Interviewer: A loop phenylalanine, nestled against the nanobody's framework and CDR3, marks this site on a rhodanese domain-containing protein from Entamoeba.

The target is: MDIEVDYINDEQLIQLMKDEKIKLQIFDVRSSDVGTCVIHGAINYRVTELMKKIPQILEKYHNYNYIVVHCMRSQQRGPKCARALKEAFITSKYFSTSNVSIVILAGGFSNFFNKHFQEEDLFDSIE

The starting nanobody is: EVQLVESGGGLVQPGGSLRLSCAASGFTFEDYFMSWVRQAPGKGLEWVATIFLDAGDKDYVDSVKGRFTISRDNAKKSLYLQMNSLRAEDTAVYYCAKFGLGPGLSYKFYRGQGTLVTVSS

The predicted pose of the binder on its target:
């Protein structure tokens, strides 16, 4: 079935990150290309890990305002995971009582990084 | 301590070429994204190019696509920028940049002293 997932751009994501009233979780599905840097607050799960954790993700984050999914460029891995998560949400017990928006970061990590690397509070280092 | 030393800048006529180099030390070079950024007179920093961990994985600002090539040599801990078909608007101080793992595992933006490229008749 054709599950459509909306995109947000880098400026919109930054607005969400800075709004104290917004509950936001970012999932970064990069693998060998993750390096030592993620967007602030992102949890890095490679595709296979995210797919296995969909039930736990929905249990924990269904009451959030946004779940944002991305990979390096949001062309394949990010959209695949976002669609799977949204499909699982729509068919879950949470759908009737929760209004979480599951979205893709347009341009992925690379666009966000190349435009905003000077804003150090927008990033976390990871091991 | 992170050290980044740029070289290869100079005066060149429009249409000419230059190759910039950056010698890196104080970190495990191959684990980090590396970028070139530039600052034209009286302007802020402009991102030029990034090379990610896979040497074929690169991004460029639109104004330099097809003219500039970023590359890295992990064995030599070196970053390069081949600049062809140079234009007056490419005149700037060019900086090599490294990101991440500052004090206490914080994210930090590092750059060198820069190397001046002047494109002029």
């Amino acid at each position: 079935m054709d599950i459509e997932v909306d995109y947000i751009n880098d400026e919109q994501l930054i607005q969400l990150m800075k709004d104290e009233k917004i509950k936001l979780q970012i999932f970064d599905v990069r693998s060998s290309d993750v390096g030592t840097c993620v967007i602030h607050g992102a949890i890095n799960y490679r595709v296979t890990e995210l797919m296995k954790k969909i039930p736990q993700i929905l249990e924990k984050y269904h009451n959030y305002n946004y779940i944002v999914v991305h990979c390096m460029r949001s062309q394949q891995r990010g959209p695949k995971c976002a669609r799977a998560l949204k499909e699982a949400f729509i068919t879950s017990k949470y759908f009737s009582t929760s209004n979480v928006s599951i979205v893709i970061l347009a341009g992925g990590f690379s666009n966000f990084f190349n435009k905003h690397f000077q804003e150090e509070d927008l990033f976390d280092s990871i091991e | 301590e992170v050290q980044l030393v740029e070289s290869g800048g100079g005066l060149v006529q429009p249409g000419g070429s230059l190759r910039l180099s950056c010698a890196a030390s104080g970190f495990t070079f191959e684990d980090y994204f590396m970028s070139w950024v530039r600052q034209a007179p009286g302007k802020g920093l402009e991102w030029v190019a990034t090379i990610f961990l896979d040497a074929g994985d690169k991004d460029y600002v639109d104004s330099v696509k097809g003219r500039f090539t970023i590359s890295r040599d992990n064995a030599k801990k070196s970053l390069y920028l081949q600049m062809n078909s140079l234009r007056a608007e490419d005149t700037a101080v060019y900086y090599c940049a490294k990101f991440g793992l500052g004090p206490g595992l914080s994210y930090k933006f590092y750059r060198g002293q820069g190397t001046l490229v002047t494109v002029s008749s």

How do they meet?

Designer: That residue is target Phe117, numbering each chain sequentially rather than by an antibody scheme. With target Phe113, it offers a hydrophobic surface, while target Arg73 forms salt bridges with binder Asp57 and Asp59. All structures and binding effects here are computed, not measured, and may be mistaken.

Interviewer: With the starting nanobody as the reference, what about proline in place of Gly100 and tryptophan in place of Phe109?

Designer: This CDR3 mutant ranks worse. Proline reaches target Cys37 and Phe113, but tryptophan loses the packing against target Gln118 and the backbone hydrogen bond to target Glu120. Either substitution might distort the loop.

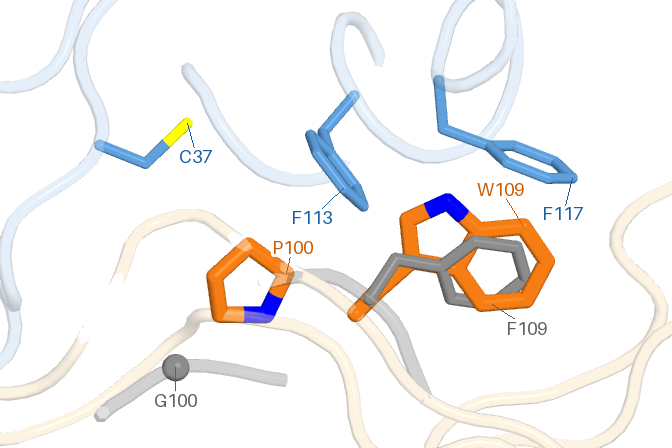
Proline in place of Gly100 and tryptophan in place of Phe109, old side chains gray and new orange, with target Cys37, Phe113 and Phe117 in blue. The close-ups each come from a single predicted structure, whose polar contacts are dashed; the text counts only contacts that most of the models share.

Interviewer: And tryptophan in place of Asp31, with proline in place of Phe52?

Designer: The predicted effect is strongly negative. Binder Phe52 in CDR2 rests against target Met72 and Ser110, whereas Asp31 in CDR1 only grazes the surface. The mutant cannot be placed reliably, so lost aromatic packing is only a possible explanation.

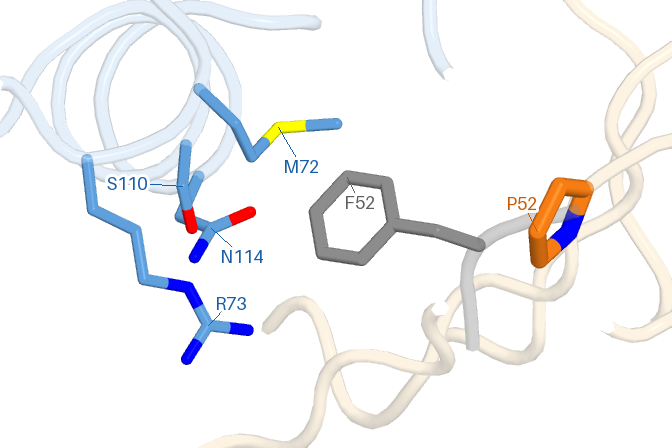
Proline in place of Phe52, with target Met72 and Ser110.

Interviewer: What about arginine in place of Leu101 and glycine in place of Leu105?

Designer: The modelled interaction gets stronger, making this the reference. In CDR3, arginine still touches target Ser125 and adds packing and a backbone hydrogen bond with target Glu127, which also bonds to binder Tyr32. A positive side chain plausibly suits that acidic chain end. Glycine makes no lasting contact.

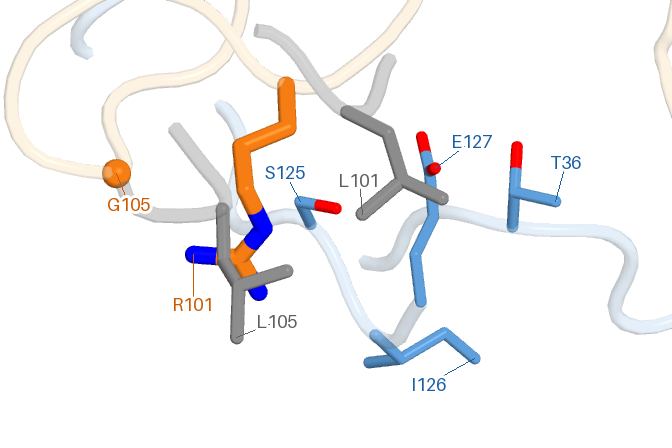
Arginine in place of Leu101 and glycine in place of Leu105, with target Ser125 and Glu127.

Interviewer: Glycine in place of Arg101, and glutamate in place of Lys108?

Designer: That is expected to be a much weaker binder. Binder positions 101 and 32 both let go of target Glu127, while position 108 merely brushes target Glu120 either way, suggesting the missing arginine matters more.

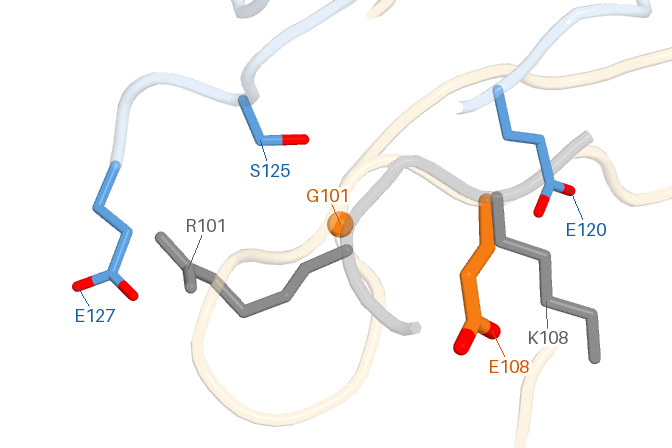
Glycine in place of Arg101 and glutamate in place of Lys108, with target Glu120, Ser125 and Glu127.

Interviewer: How about valine in place of both Leu53 and Tyr107?

Designer: The pair is predicted to be deleterious. The CDR2 valine gains target Asp33, but the CDR3 valine trades target Cys37 and Glu120 for Asp124 and Ser125. It may be too short to fill the ring's space.

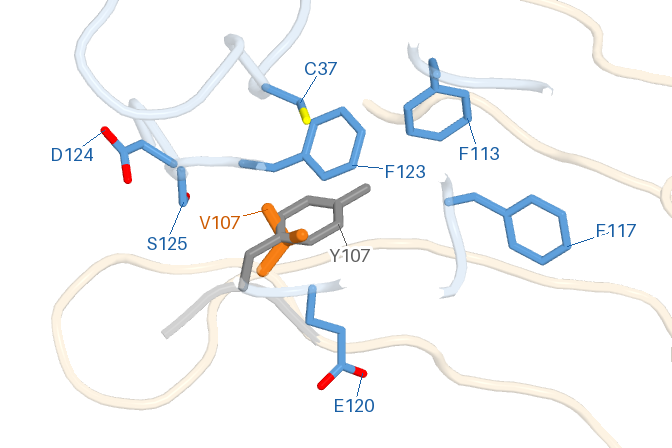
Valine in place of Tyr107, with target Cys37, Glu120 and Phe123.

Interviewer: Serine in place of Asp31, with asparagine in place of Gly100?

Designer: This is predicted to be neutral, so the reference stays. Neither position engages the target much, before or after. Elsewhere, a backbone hydrogen bond to target Ser125 appears as one to target Glu127 disappears.

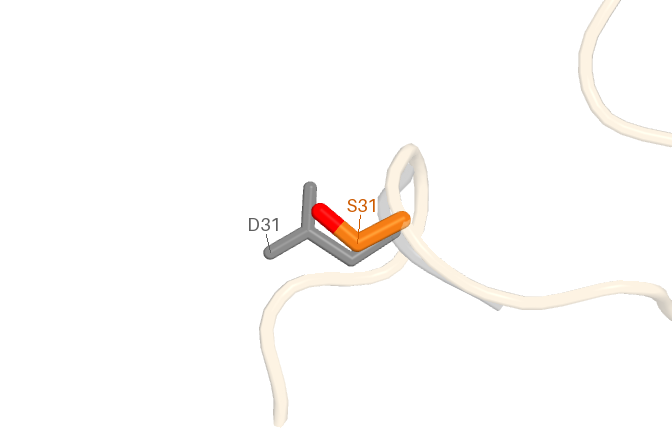
Serine in place of Asp31, with no target residue near enough to draw.

Interviewer: And methionine in place of Ser35, with lysine in place of Pro103?

Designer: The mutant ranks better, and both substitutions carry forward. In CDR1, serine hardly reaches target Phe113, whereas methionine lies against both Phe113 and Phe117. Its flexible, nonpolar chain probably fills a gap beside those rings. Binder position 103 stays off the target, though it could contribute indirectly.

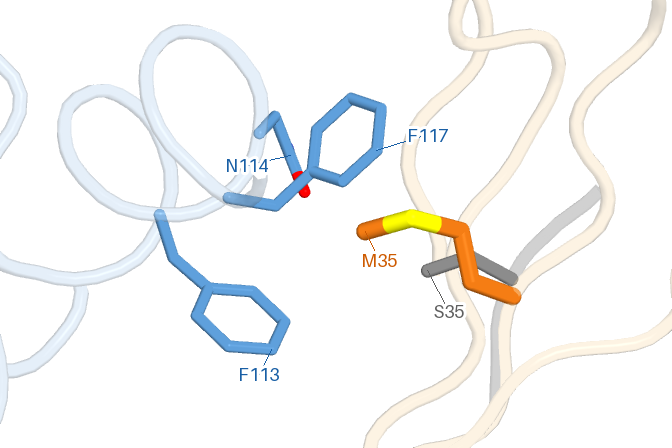
Methionine in place of Ser35, with target Phe113 and Phe117.

Interviewer: What of serine in place of Met35 and phenylalanine in place of Tyr107?

Designer: The modelled interaction gets weaker. Phenylalanine keeps tyrosine's contacts and adds target Asp124, so the likelier cause is losing methionine's packing against target Phe113 and Phe117.

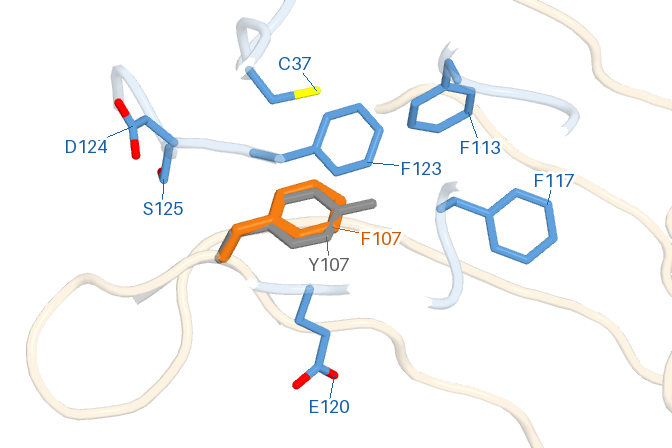
Phenylalanine in place of Tyr107, with target Cys37, Phe123 and Asp124.

Interviewer: Leucine in place of Tyr32, and tyrosine in place of Phe109?

Designer: The predicted effect is negative. Leucine in CDR1 still touches target Thr36 but has no hydroxyl to bond with target Glu127, and binder Arg101 loses its backbone bond there too. Contacts at binder position 109 are unchanged.

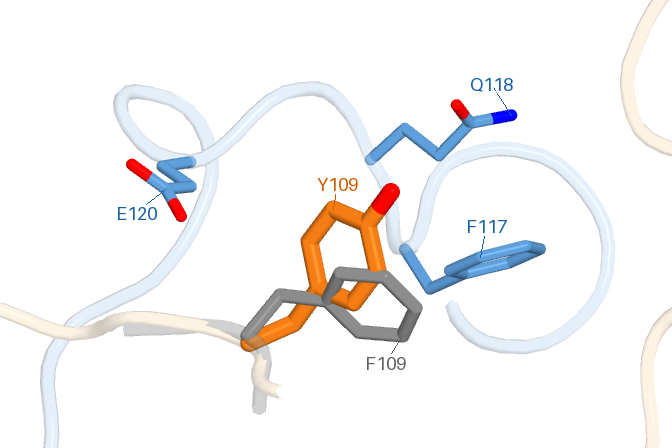
Tyrosine in place of Phe109, with target Phe117 and Glu120.

Interviewer: Suppose we have serine in place of Met35 and glycine in place of Arg101?

Designer: That ranks far worse. Methionine's packing on the target phenylalanines goes, along with the hold on target Glu127. New backbone hydrogen bonds to target Ser125 apparently cannot compensate.

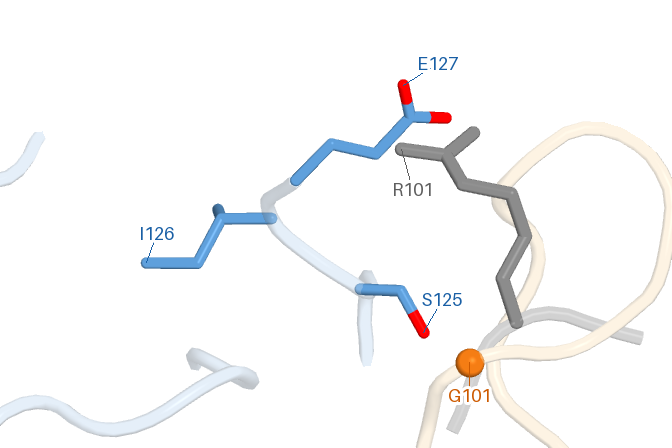
Glycine in place of Arg101, with target Ser125 and Glu127.

Interviewer: Phenylalanine in place of Tyr107, with glutamine in place of Phe109?

Designer: This is expected to be a stronger binder and becomes the reference. Phenylalanine again adds target Asp124, while glutamine preserves the packing on target Phe117 and the backbone bond to target Glu120. So small a change in contacts doesn't reveal which substitution helps.

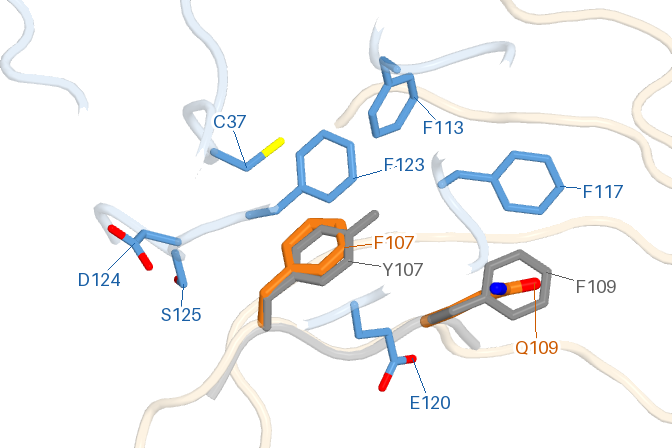
Phenylalanine in place of Tyr107 and glutamine in place of Phe109, with target Phe117, Glu120 and Asp124.

Interviewer: What about histidine in place of Phe52 and tyrosine in place of Gly105?

Designer: The modelled interaction gets much weaker. Histidine keeps target Met72 but loses Ser110, and tyrosine finds no stable partner. A smaller, more polar ring may fit this patch poorly.

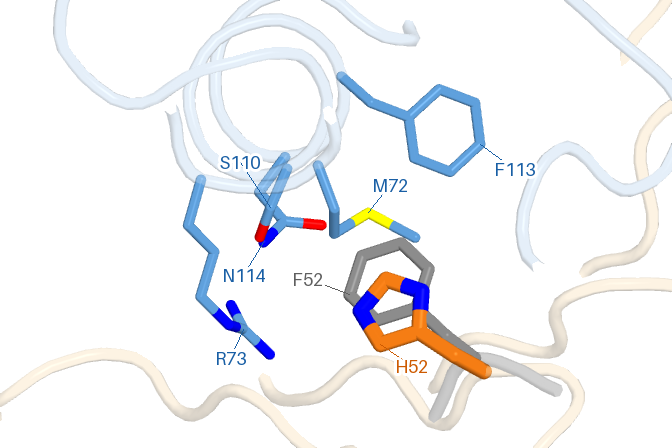
Histidine in place of Phe52, with target Met72 and Ser110.

Interviewer: And isoleucine in place of Phe52, with leucine in place of Phe107?

Designer: Together they are predicted to be strongly deleterious. Isoleucine loses target Ser110, leucine loses target Asp124, and some contacts with target Phe113 and Asn114 vanish. Hydrophobicity alone seems insufficient, at one position or both.

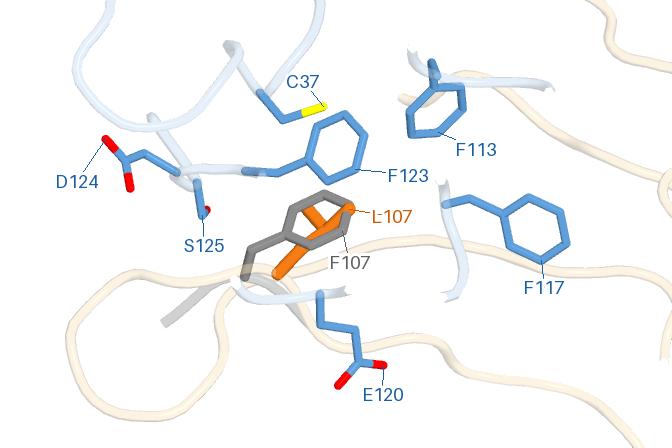
Leucine in place of Phe107, with target Cys37, Phe123 and Asp124.

Interviewer: Isoleucine in place of Met35, and valine in place of Gln109?

Designer: The mutant ranks worse. Both positions keep their partners, although binder Phe33 loses target Val34. Branching near the backbone might fit less well, but the contacts explain little.

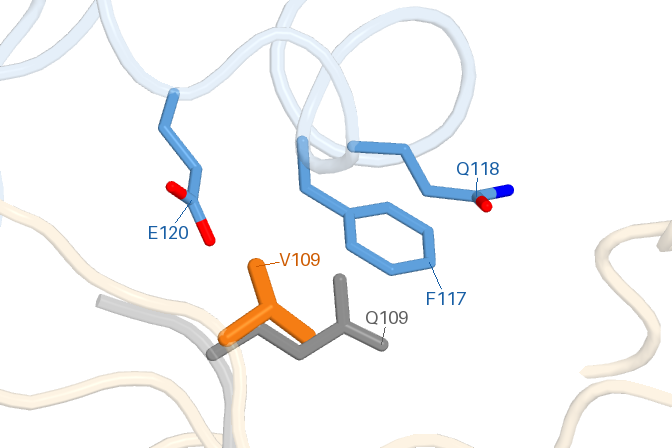
Valine in place of Gln109, with target Phe117 and Glu120.

Interviewer: How about glutamate in place of Phe33 and tyrosine in place of Phe107?

Designer: Here the predicted effect is negative. Glutamate in CDR1 hydrogen-bonds to target Thr36 but gives up target Val34 and Phe109, while tyrosine loses target Asp124. Putting a charge against this nonpolar patch is probably costly.

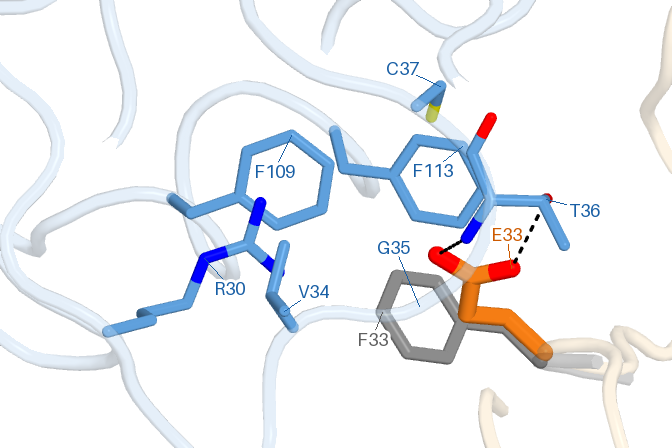
Glutamate in place of Phe33, with target Val34, Thr36 and Phe109.

Interviewer: And glutamine in place of Phe33, with valine in place of Phe107?

Designer: It is expected to be a weaker binder. Glutamine retains only target Phe113, and valine loses target Cys37 and Asp124 while gaining Ser125. Both missing rings may contribute.

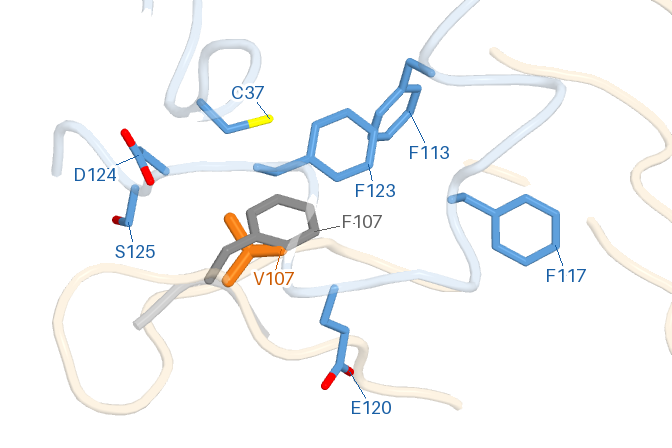
Valine in place of Phe107, with target Cys37, Asp124 and Ser125.

Interviewer: Which design comes out on top?

Designer: The one that carries forward Met35, Arg101, Lys103, Gly105, Phe107 and Gln109. It ranks far better than the start, with a confidently predicted interface.

Its sequence is: EVQLVESGGGLVQPGGSLRLSCAASGFTFEDYFMMWVRQAPGKGLEWVATIFLDAGDKDYVDSVKGRFTISRDNAKKSLYLQMNSLRAEDTAVYYCAKFGRGKGGSFKQYRGQGTLVTVSS

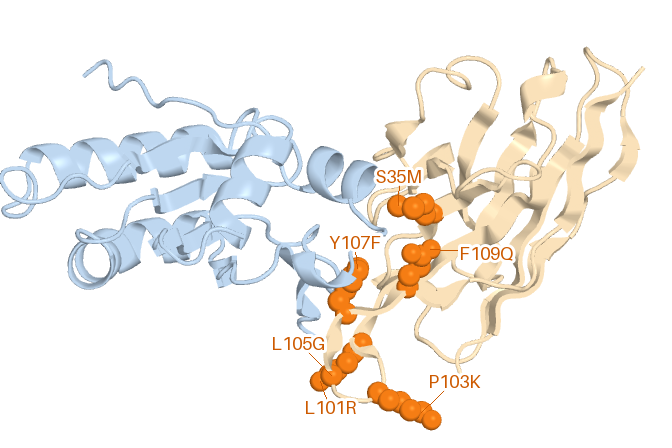
The final complex, target pale blue and binder pale orange, with substituted side chains as orange spheres.

Interviewer: So what does this target want from a binder?

Designer: The predictions favor hydrophobic cover for target Phe113 and Phe117, supplied by binder Phe33, Met35, Val37, Trp47 and Phe99. On either side, they favor phenylalanine at binder position 52, against target Met72 and Ser110, and an aromatic ring at binder position 107, against target Cys37 and Phe123.

Polar contacts complete the site. Binder Tyr32 and Arg101 hold target Glu127, binder Asp57 and Asp59 pair with target Arg73, and binder position 109 bonds through its backbone to target Glu120 without needing a ring.

The predictions disfavor smaller or polar replacements for the binder's rings at 33, 52 and 107, leucine at 32, and shortening Met35 or Arg101. Since the substitutions come in pairs, each single-position preference remains an inference.